Nanobody design against the replication protein A 14 kDa subunit

The target is the replication protein A 14 kDa subunit from Odonata: MEPSFRINGSLLPRYGGQRVIVLGKVSNRDPNGMGFEMISSDNTSVSVKLGEPLQEILDGIVEVHGVGMGRNVMKCDNFLAFPPEFTHNFDMAAYNEAVILINTEKTYWRPE

The starting nanobody, numbered sequentially along its chain, is: EVQLVESGGGLVQAGGSLRLSCVASGITYSLLLMAWYRQPPGNERDWVATIIARNINYADSVKGRFTVSRDNAKNTLYLQMNSLEPEDTATYYCWDLQRSIWGQGTLVTVSS

Computed backbone of the complex, before any changes:
């Protein structure tokens, strides 16, 4: 099983073809419903591509699981939308600090 | 593999206290991105608390009564629940936000 790398938008271009998790706040939705843009934890815009049109209005903080496609683009396999109370209390700056730590100190995260 | 196991649930009378534990196996340092959720009988999971690096945030309904703590040496996250009320009855889950995985839950029943 391939591990998924939890990253922010500035790291995403380095993860083409690899499984990633990127959390962000939805900023724009494609007119055809086949994608959306979000602002990741380091204020970098990420373009998310969907395999099916969105069925609901997507707003607030989402966690996108998928595969890097190069540049600031990822293909979404699955996403989790967070409820409003969680979103209101979410410290994005602290989240970004945690992401940086995870990605600079490999011993923090050892699957199996 | 990373696994999360909650424990410490049980039957308690209103006004009582319980301490829940969430033991993370397969992780050396990673309690940086964690959460507690609860699912009351017949309802959806509700957010309880989020741990992001050194920041801990609580849902308004539990603030002042519940306290989260960590023992990094034991890879254990704790939820100290005081002044319990019947509406706190739920299955409590810990959630590893970094890997987006849930524990199996531990049932807390608060009787009047």
């Amino acid at each position: 099983m391939e591990p998924s790398f939890r990253i922010n938008g500035s790291l995403l271009p380095r993860y083409g073809g690899q499984r990633v998790i990127v959390l962000g706040k939805v900023s724009n939705r494609d007119p055809n419903g086949m994608g959306f843009e979000m602002i990741s934890s380091d204020n970098t815009s990420v373009s998310v591509k969907l395999g099916e049109p969105l069925q609901e209005i997507l707003d607030g903080i989402v966690e996108v699981h998928g595969v890097g496609m190069g540049r600031n683009v990822m293909k979404c396999d699955n996403f989790l939308a967070f409820p409003p109370e969680f979103t209101h209390n979410f410290d994005m700056a602290a989240y970004n600090e945690a992401v940086i730590l995870i990605n600079t100190e490999k011993t923090y995260w050892r699957p199996e | 593999e990373v696994q999360l196991v909650e424990s410490g649930g049980g039957l308690v009378q209103a006004g009582g206290s319980l301490r829940l534990s969430c033991v993370a196996s397969g992780i050396t340092y990673s309690l940086l991105l964690m959460a507690w959720y609860r699912q009351p009988p017949g309802n959806e999971r509700d957010w309880v608390a989020t741990i992001i690096a050194r920041n801990i945030n609580y849902a308004d309904s539990v603030k002042g009564r519940f306290t989260v703590s960590r023992d990094n040496a034991k890879n254990t996250l704790y939820l100290q629940m005081n002044s319990l009320e019947p509406e706190d009855t739920a299955t409590y889950y810990c959630w590893d936000l970094q890997r987006s995985i849930w524990g199996q839950g531990t049932l807390v029943t608060v009787s009047s």

All structures and effects on binding described here are computed, and none has been measured.

1. The way I see it, L33W is a predicted loss for binding. The binder's Leu33, in CDR1, rests against the target's helical residues Tyr95 and Ala98. With tryptophan there, the complex cannot be modelled reliably, which suggests that a broad, rigid indole is too much for the space. The starting design remains the incumbent.

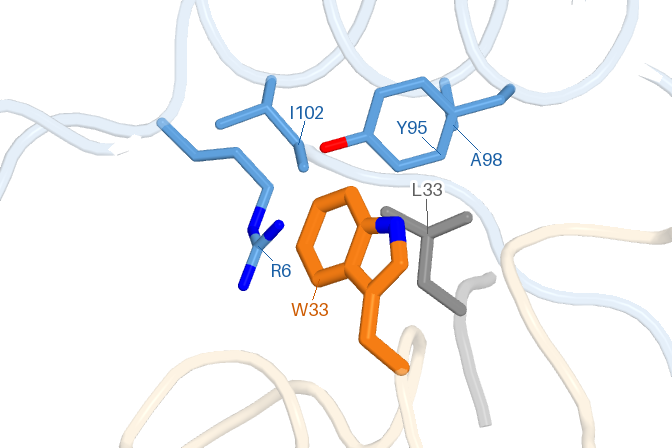
L33W near target Arg6, Tyr95, Ala98 and Ile102, with the old side chain gray, the new one orange and target residues blue. Throughout, dashed lines are the polar contacts of just the one model drawn; only those that persist from model to model count as bonds in the text.

2. Where L33M is made, the nanobody's predicted affinity climbs. Met33 keeps the leucine's contacts with target Tyr95 and Ala98 and also reaches Arg6 and Val99. Methionine is nonpolar, unbranched and flexible, so it can probably follow a surface that the indole could not. This design becomes the incumbent.

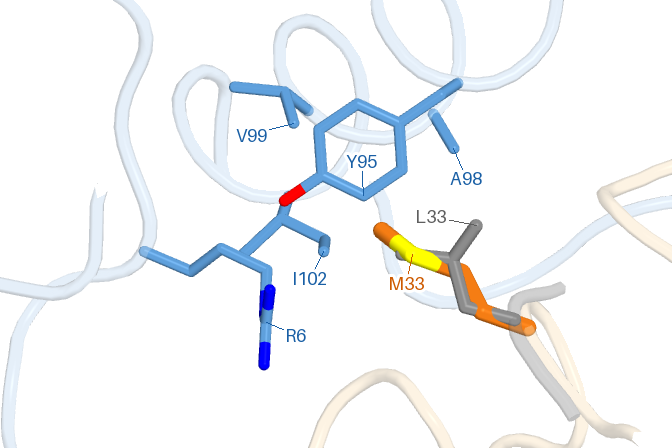
L33M with target Arg6, Tyr95, Ala98, Val99 and Ile102.

3. If L31G/R99P is tested, it should come out far behind the incumbent. The binder's Leu31 in CDR1 has no consistent partner, and its Arg99 in CDR3 only grazes target Arg6, so lost contacts hardly explain why no dependable complex emerges. Glycine loosens a backbone and proline constrains it, and either could upset a binding loop. Neither is kept.

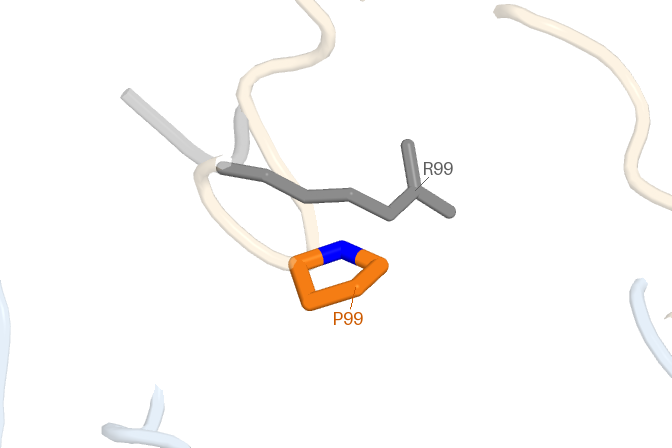
R99P, with no target residue near enough to be drawn.

4. What happens to predicted binding with Q98D is that it stays about where it was. The binder's Gln98, in CDR3, hydrogen-bonds through its backbone to target Arg6 and leans on Ile102. Aspartate keeps that bond and adds a salt bridge to Arg6, but gives up Ile102, while the binder's Trp95 loses target Phe82. The new charge pair seems only to offset the lost packing, and Gln98 stays.

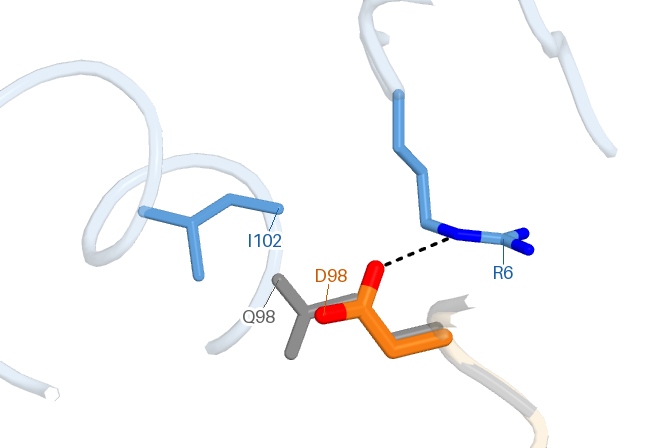
Q98D beside target Arg6 and Ile102.

5. As I read it, L32F is a loss for modelled binding. In the incumbent, CDR1's Leu32 lies against target Ala98 and Leu101, a nonpolar stretch of helix. Phenylalanine is also hydrophobic, yet it leaves the binder without a trustworthy placement. I infer that shape matters here as well as greasiness, and leucine is retained.

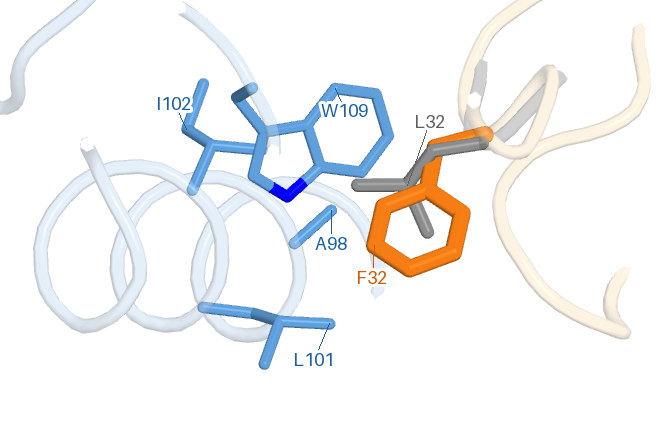
L32F among target Ala98, Leu101, Ile102 and Trp109.

6. With S30V/I52V, predicted affinity falls steeply. The binder's Ser30 in CDR1 touches target Trp109, and its Ile52 in CDR2 sits against Phe90, Ala94 and Tyr95. The double replacement gives no credible docking geometry. Valine removes a hydroxyl at one site and shortens a well-packed side chain at the other; either might be responsible, and both are dropped.

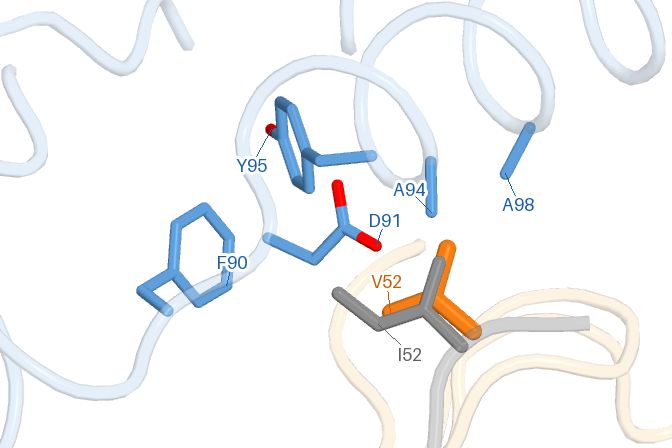
I52V facing target Phe90, Asp91, Ala94, Tyr95 and Ala98.

7. Put to the test, N57T should come out ahead of the incumbent. The binder's Asn57, in CDR2, touches target Asn89 and hydrogen-bonds to its backbone. Threonine keeps the touch, without the hydrogen bond in this model, and the binder's framework residue Asn72 picks up target Pro111. The local contacts do not readily explain the gain, but Thr57 is carried forward.

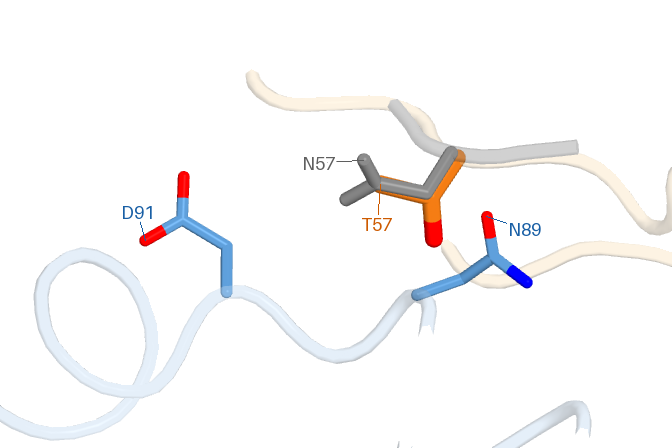
N57T next to target Asn89 and Asp91.

8. What A53W does to computed binding is to lower it. The binder's Ala53, in CDR2, contacts target Trp109. Tryptophan meets Leu101 instead, and the nearby binder residue Asn55 loses its packing against target Asp91. The large ring appears to swap one partner for another without settling in any better, so the incumbent keeps alanine.

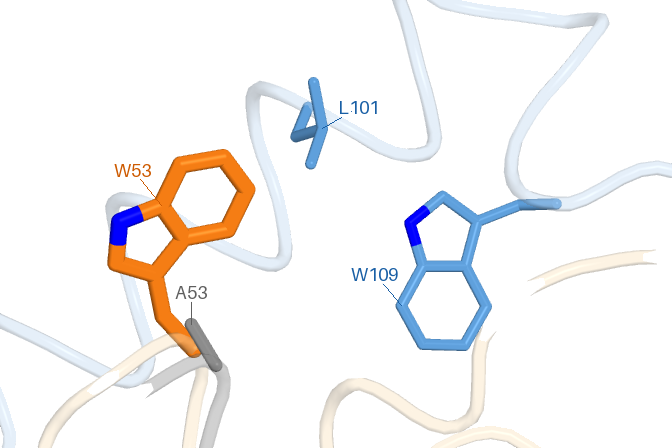
A53W with target Leu101 and Trp109.

9. To my eye, L32S is a large predicted loss for binding. The binder's Leu32 now touches target Ala98, Leu101 and Trp109, and with serine the model finds no convincing way to dock. A small polar side chain would leave that hydrophobic patch uncovered. Taken with the phenylalanine result, this points to a need for a medium-sized aliphatic residue, and Leu32 stays.

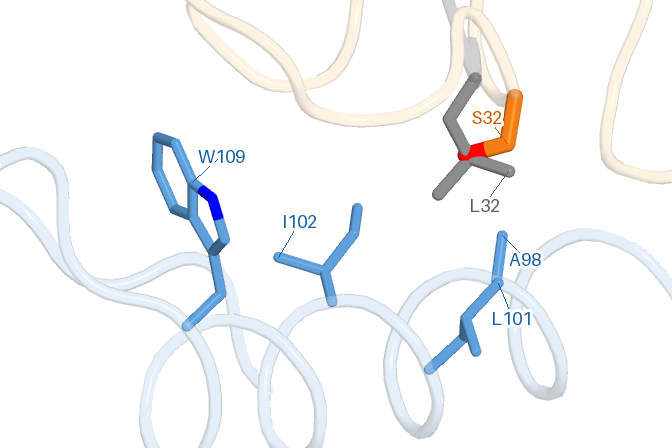
L32S among target Ala98, Leu101, Ile102 and Trp109.

10. Where Y58S is made, predicted affinity is essentially preserved. The binder's Tyr58, in CDR2, only brushes target Asn89, and serine does the same. Removing a whole aromatic ring with so little effect suggests that this side chain contributes little to the interface. The incumbent is unchanged.

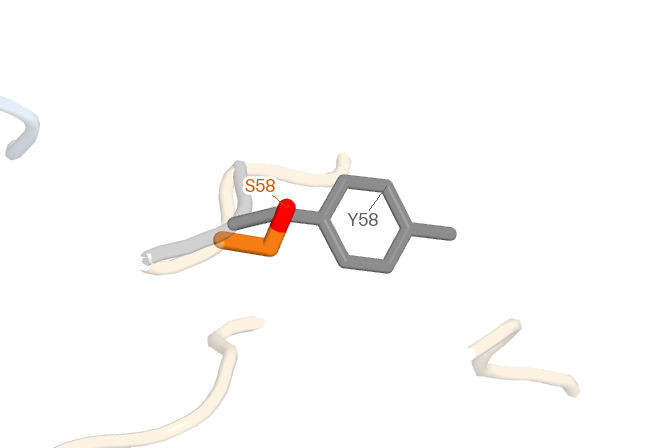
Y58S, with no target residue close enough to appear.

11. If Q98Y is tested, it is expected to trail the incumbent. Tyrosine keeps the backbone bond to target Arg6 and the contact with Ile102, and also lies against Arg6. Elsewhere, the binder's Tyr29 gains target Tyr108 and its Leu32 gains Ile102, but its Arg70 and Asn72 lose target Trp109 and Pro111. The ring may shift the whole binder at the expense of these framework contacts. Gln98 is kept.

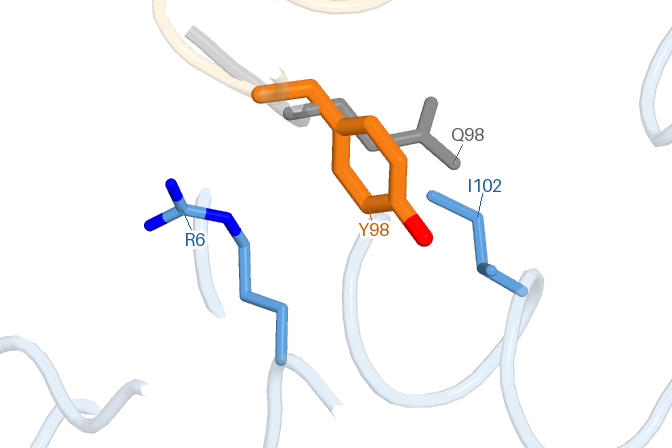
Q98Y beside target Arg6 and Ile102.

12. What happens with M33E/T50W is that predicted binding drops sharply. The binder's Met33 covers target Tyr95 and Ala98, while its Thr50 in CDR2 lies at the fringe of target Phe86. No reliable complex is obtained for the variant. Burying a carboxylate on a nonpolar surface is costly, and tryptophan may crowd its surroundings, but the two effects cannot be separated. Both replacements are discarded.

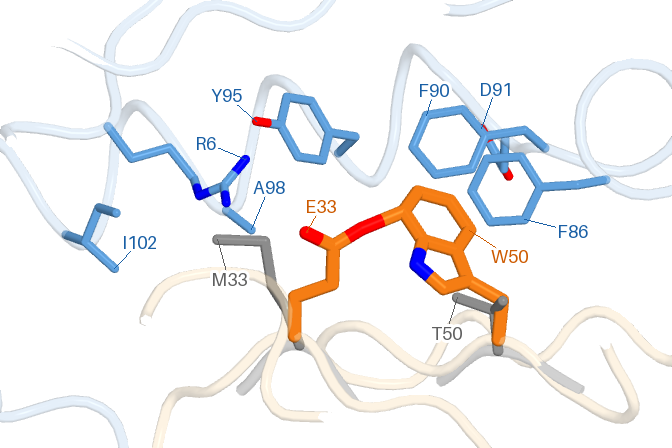
M33E/T50W laid onto the incumbent's pose, with target Arg6, Phe86, Phe90, Tyr95 and Ala98 among the residues drawn.

13. The way I see it, A53L is a predicted gain for binding. Where alanine touched target Trp109, leucine lies along the helix at Glu97 and Ala98. The binder's Leu32 trades target Ala98 for Ile102, its Leu97 gains Phe90, and its Asn55 loses packing against Asp91. That last loss also came with tryptophan, so it cannot account for the difference. More likely, leucine fits the helix surface better than either alanine or an indole. This is the new incumbent.

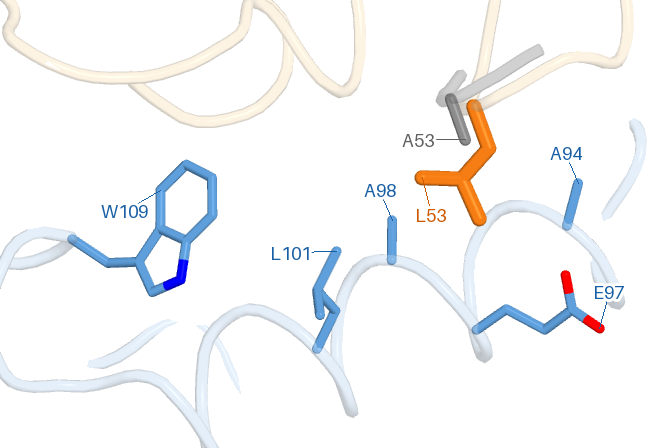
A53L with target Ala94, Glu97, Ala98, Leu101 and Trp109.

14. Once I52F/N55R is made, modelled affinity slips a long way. In CDR2, Phe52 meets the same target residues as isoleucine did: Phe90, Ala94 and Tyr95. The binder's Arg55 still touches Ala94, but exchanges asparagine's hydrogen bond to Asp91 for a salt bridge with Glu97. The binder's Leu97 loses target Phe90, and its Asp60 moves clear of the like-charged Glu85. The electrostatics look improved, so I suspect a poorer fit or the missing hydrogen bond, without being able to single out either replacement. The incumbent stands.

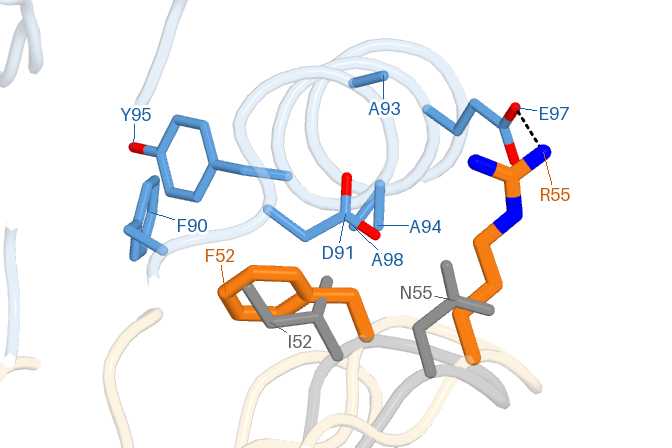
I52F/N55R facing target Phe90, Asp91, Ala94, Tyr95 and Glu97.

15. If Y29S/S100H is tested, it should finish ahead of the incumbent. In CDR1, Tyr29 contacted target Tyr108, whereas serine contacts Thr107. In CDR3, Ser100 hydrogen-bonded to target Arg6 and Glu63; histidine keeps the Glu63 bond, lets go of Arg6 and adds contact with Leu80. The binder's Leu97 loses target Phe90. An imidazole offers both a polar group and a flat face, which plausibly suits these strand residues, though the gain could come from either replacement. Both are carried forward.

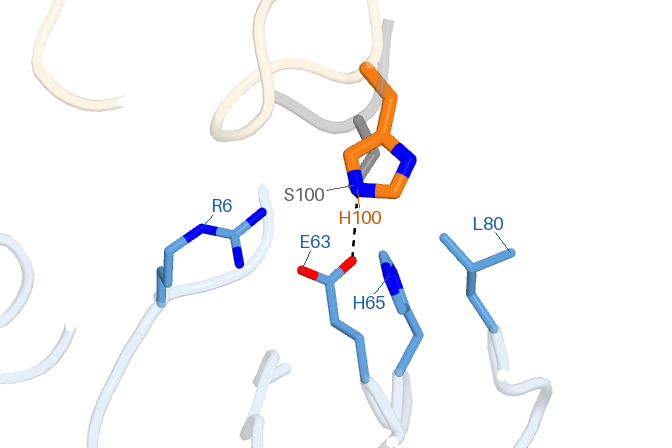
S100H near target Arg6, Glu63, His65 and Leu80.

16. What L53A/Q98N does to predicted binding is to cut it severely. By now the binder's Leu53 spans target Glu97, Ala98, Leu101 and Trp109, while alanine scarcely reaches Glu97. The binder's Asn98 keeps the backbone bond to target Arg6 and adds a side-chain bond to it, but loses Ile102. New contacts from binder Leu32 to target Leu101 and from binder Met33 to target Arg6 do not compensate. Design 13 suggests that removing the leucine is part of the cost, although asparagine may contribute too. Neither is adopted.

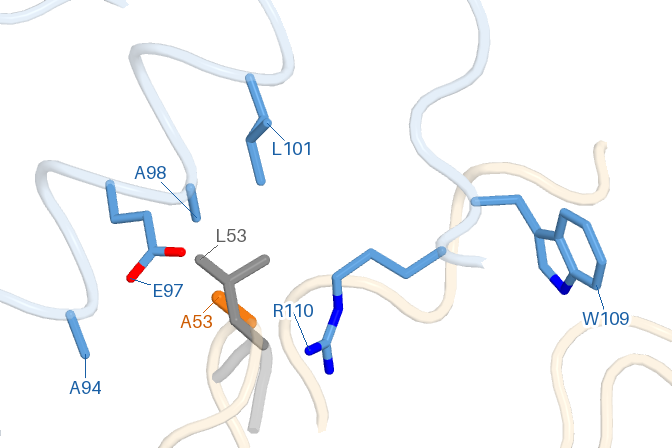
L53A with target Ala94, Glu97, Ala98, Leu101, Trp109 and Arg110.

17. In my reading, T57S is a non-event for predicted binding. In the current incumbent, the binder's Thr57 both touches target Asn89 and hydrogen-bonds to its backbone. Serine does likewise, and the binder's Trp95 gains target Leu80. A small hydroxyl-bearing residue seems sufficient, with the methyl group adding little. Thr57 remains.

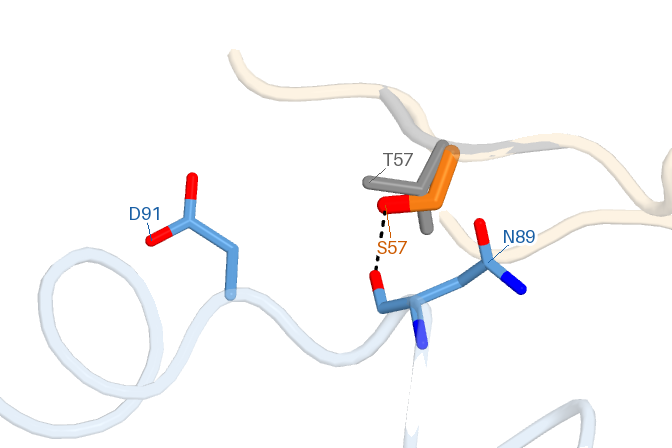
T57S next to target Asn89 and Asp91.

18. Where R54P is made, predicted affinity plunges. The binder's Arg54, in CDR2, only skims target Trp109 and Glu112, yet the proline variant has no well-defined bound position. Such light contacts explain little. Proline probably distorts the loop that presents the binder's Ile52, Leu53 and Asn55, and so the arginine stays.

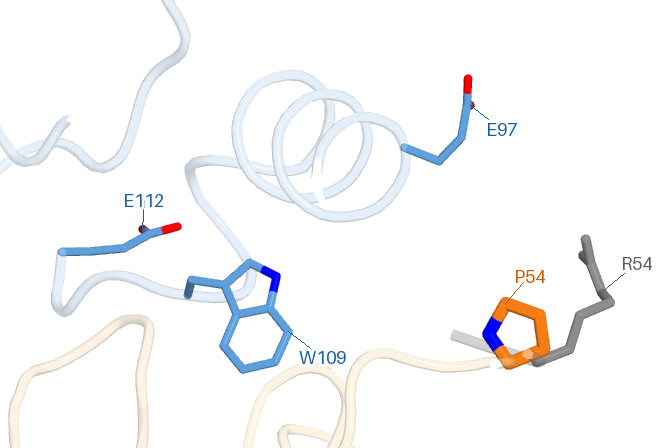
R54P near target Glu97, Trp109 and Glu112.

The best design overall is design 15, which carries Y29S/L33M/A53L/N57T/S100H. It is predicted to bind far better than the starting nanobody, and its interface is modelled with confidence.

Its sequence is: EVQLVESGGGLVQAGGSLRLSCVASGITSSLLMMAWYRQPPGNERDWVATIILRNITYADSVKGRFTVSRDNAKNTLYLQMNSLEPEDTATYYCWDLQRHIWGQGTLVTVSS

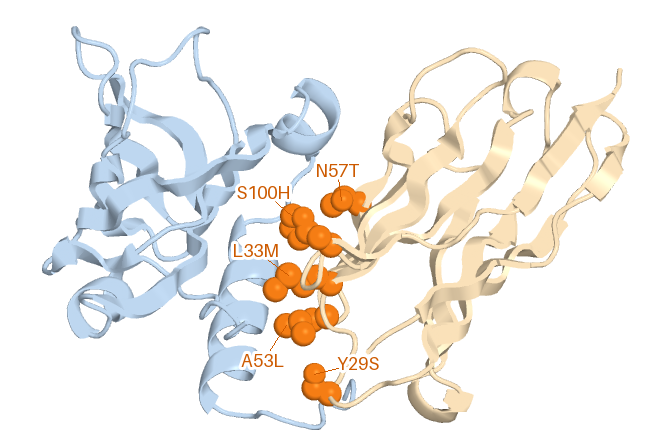
The whole final complex, with the target pale blue, the binder pale orange and the side chains that differ from the start as orange spheres.

What the predictions favor for this target is close, mostly aliphatic coverage of the helical face from Ala94 to Ile102, together with nearby Phe90 and Trp109. Binder positions 32, 33, 52 and 53 supply it. Leucine is preferred at 32 and 53, and flexible methionine at 33. Isoleucine is the safe choice at 52, although its alternatives were only tried in pairs. Beside this core, the binder's Trp47 and Leu97 meet target Phe86 and its Trp95 meets Phe82, all left unvaried.

Around the edge, the favored design uses modest polar side chains. The binder's Asn55 bonds to target Asp91, threonine or serine at 57 to the backbone of Asn89, and His100 to Glu63 while touching Leu80. The binder's Ser29 and Ser30 lie along the target loop from Thr107 to Trp109. At binder position 98, the backbone bond to target Arg6 survives every replacement tried, with glutamine and aspartate faring about equally. Position 58 tolerates a much smaller residue.

The predictions argue against aromatic rings at binder positions 32, 33, 53 and 98, a small polar residue at 32, and proline at 54. They also give no reason to chase salt bridges, since neither design that gained one improved on the incumbent.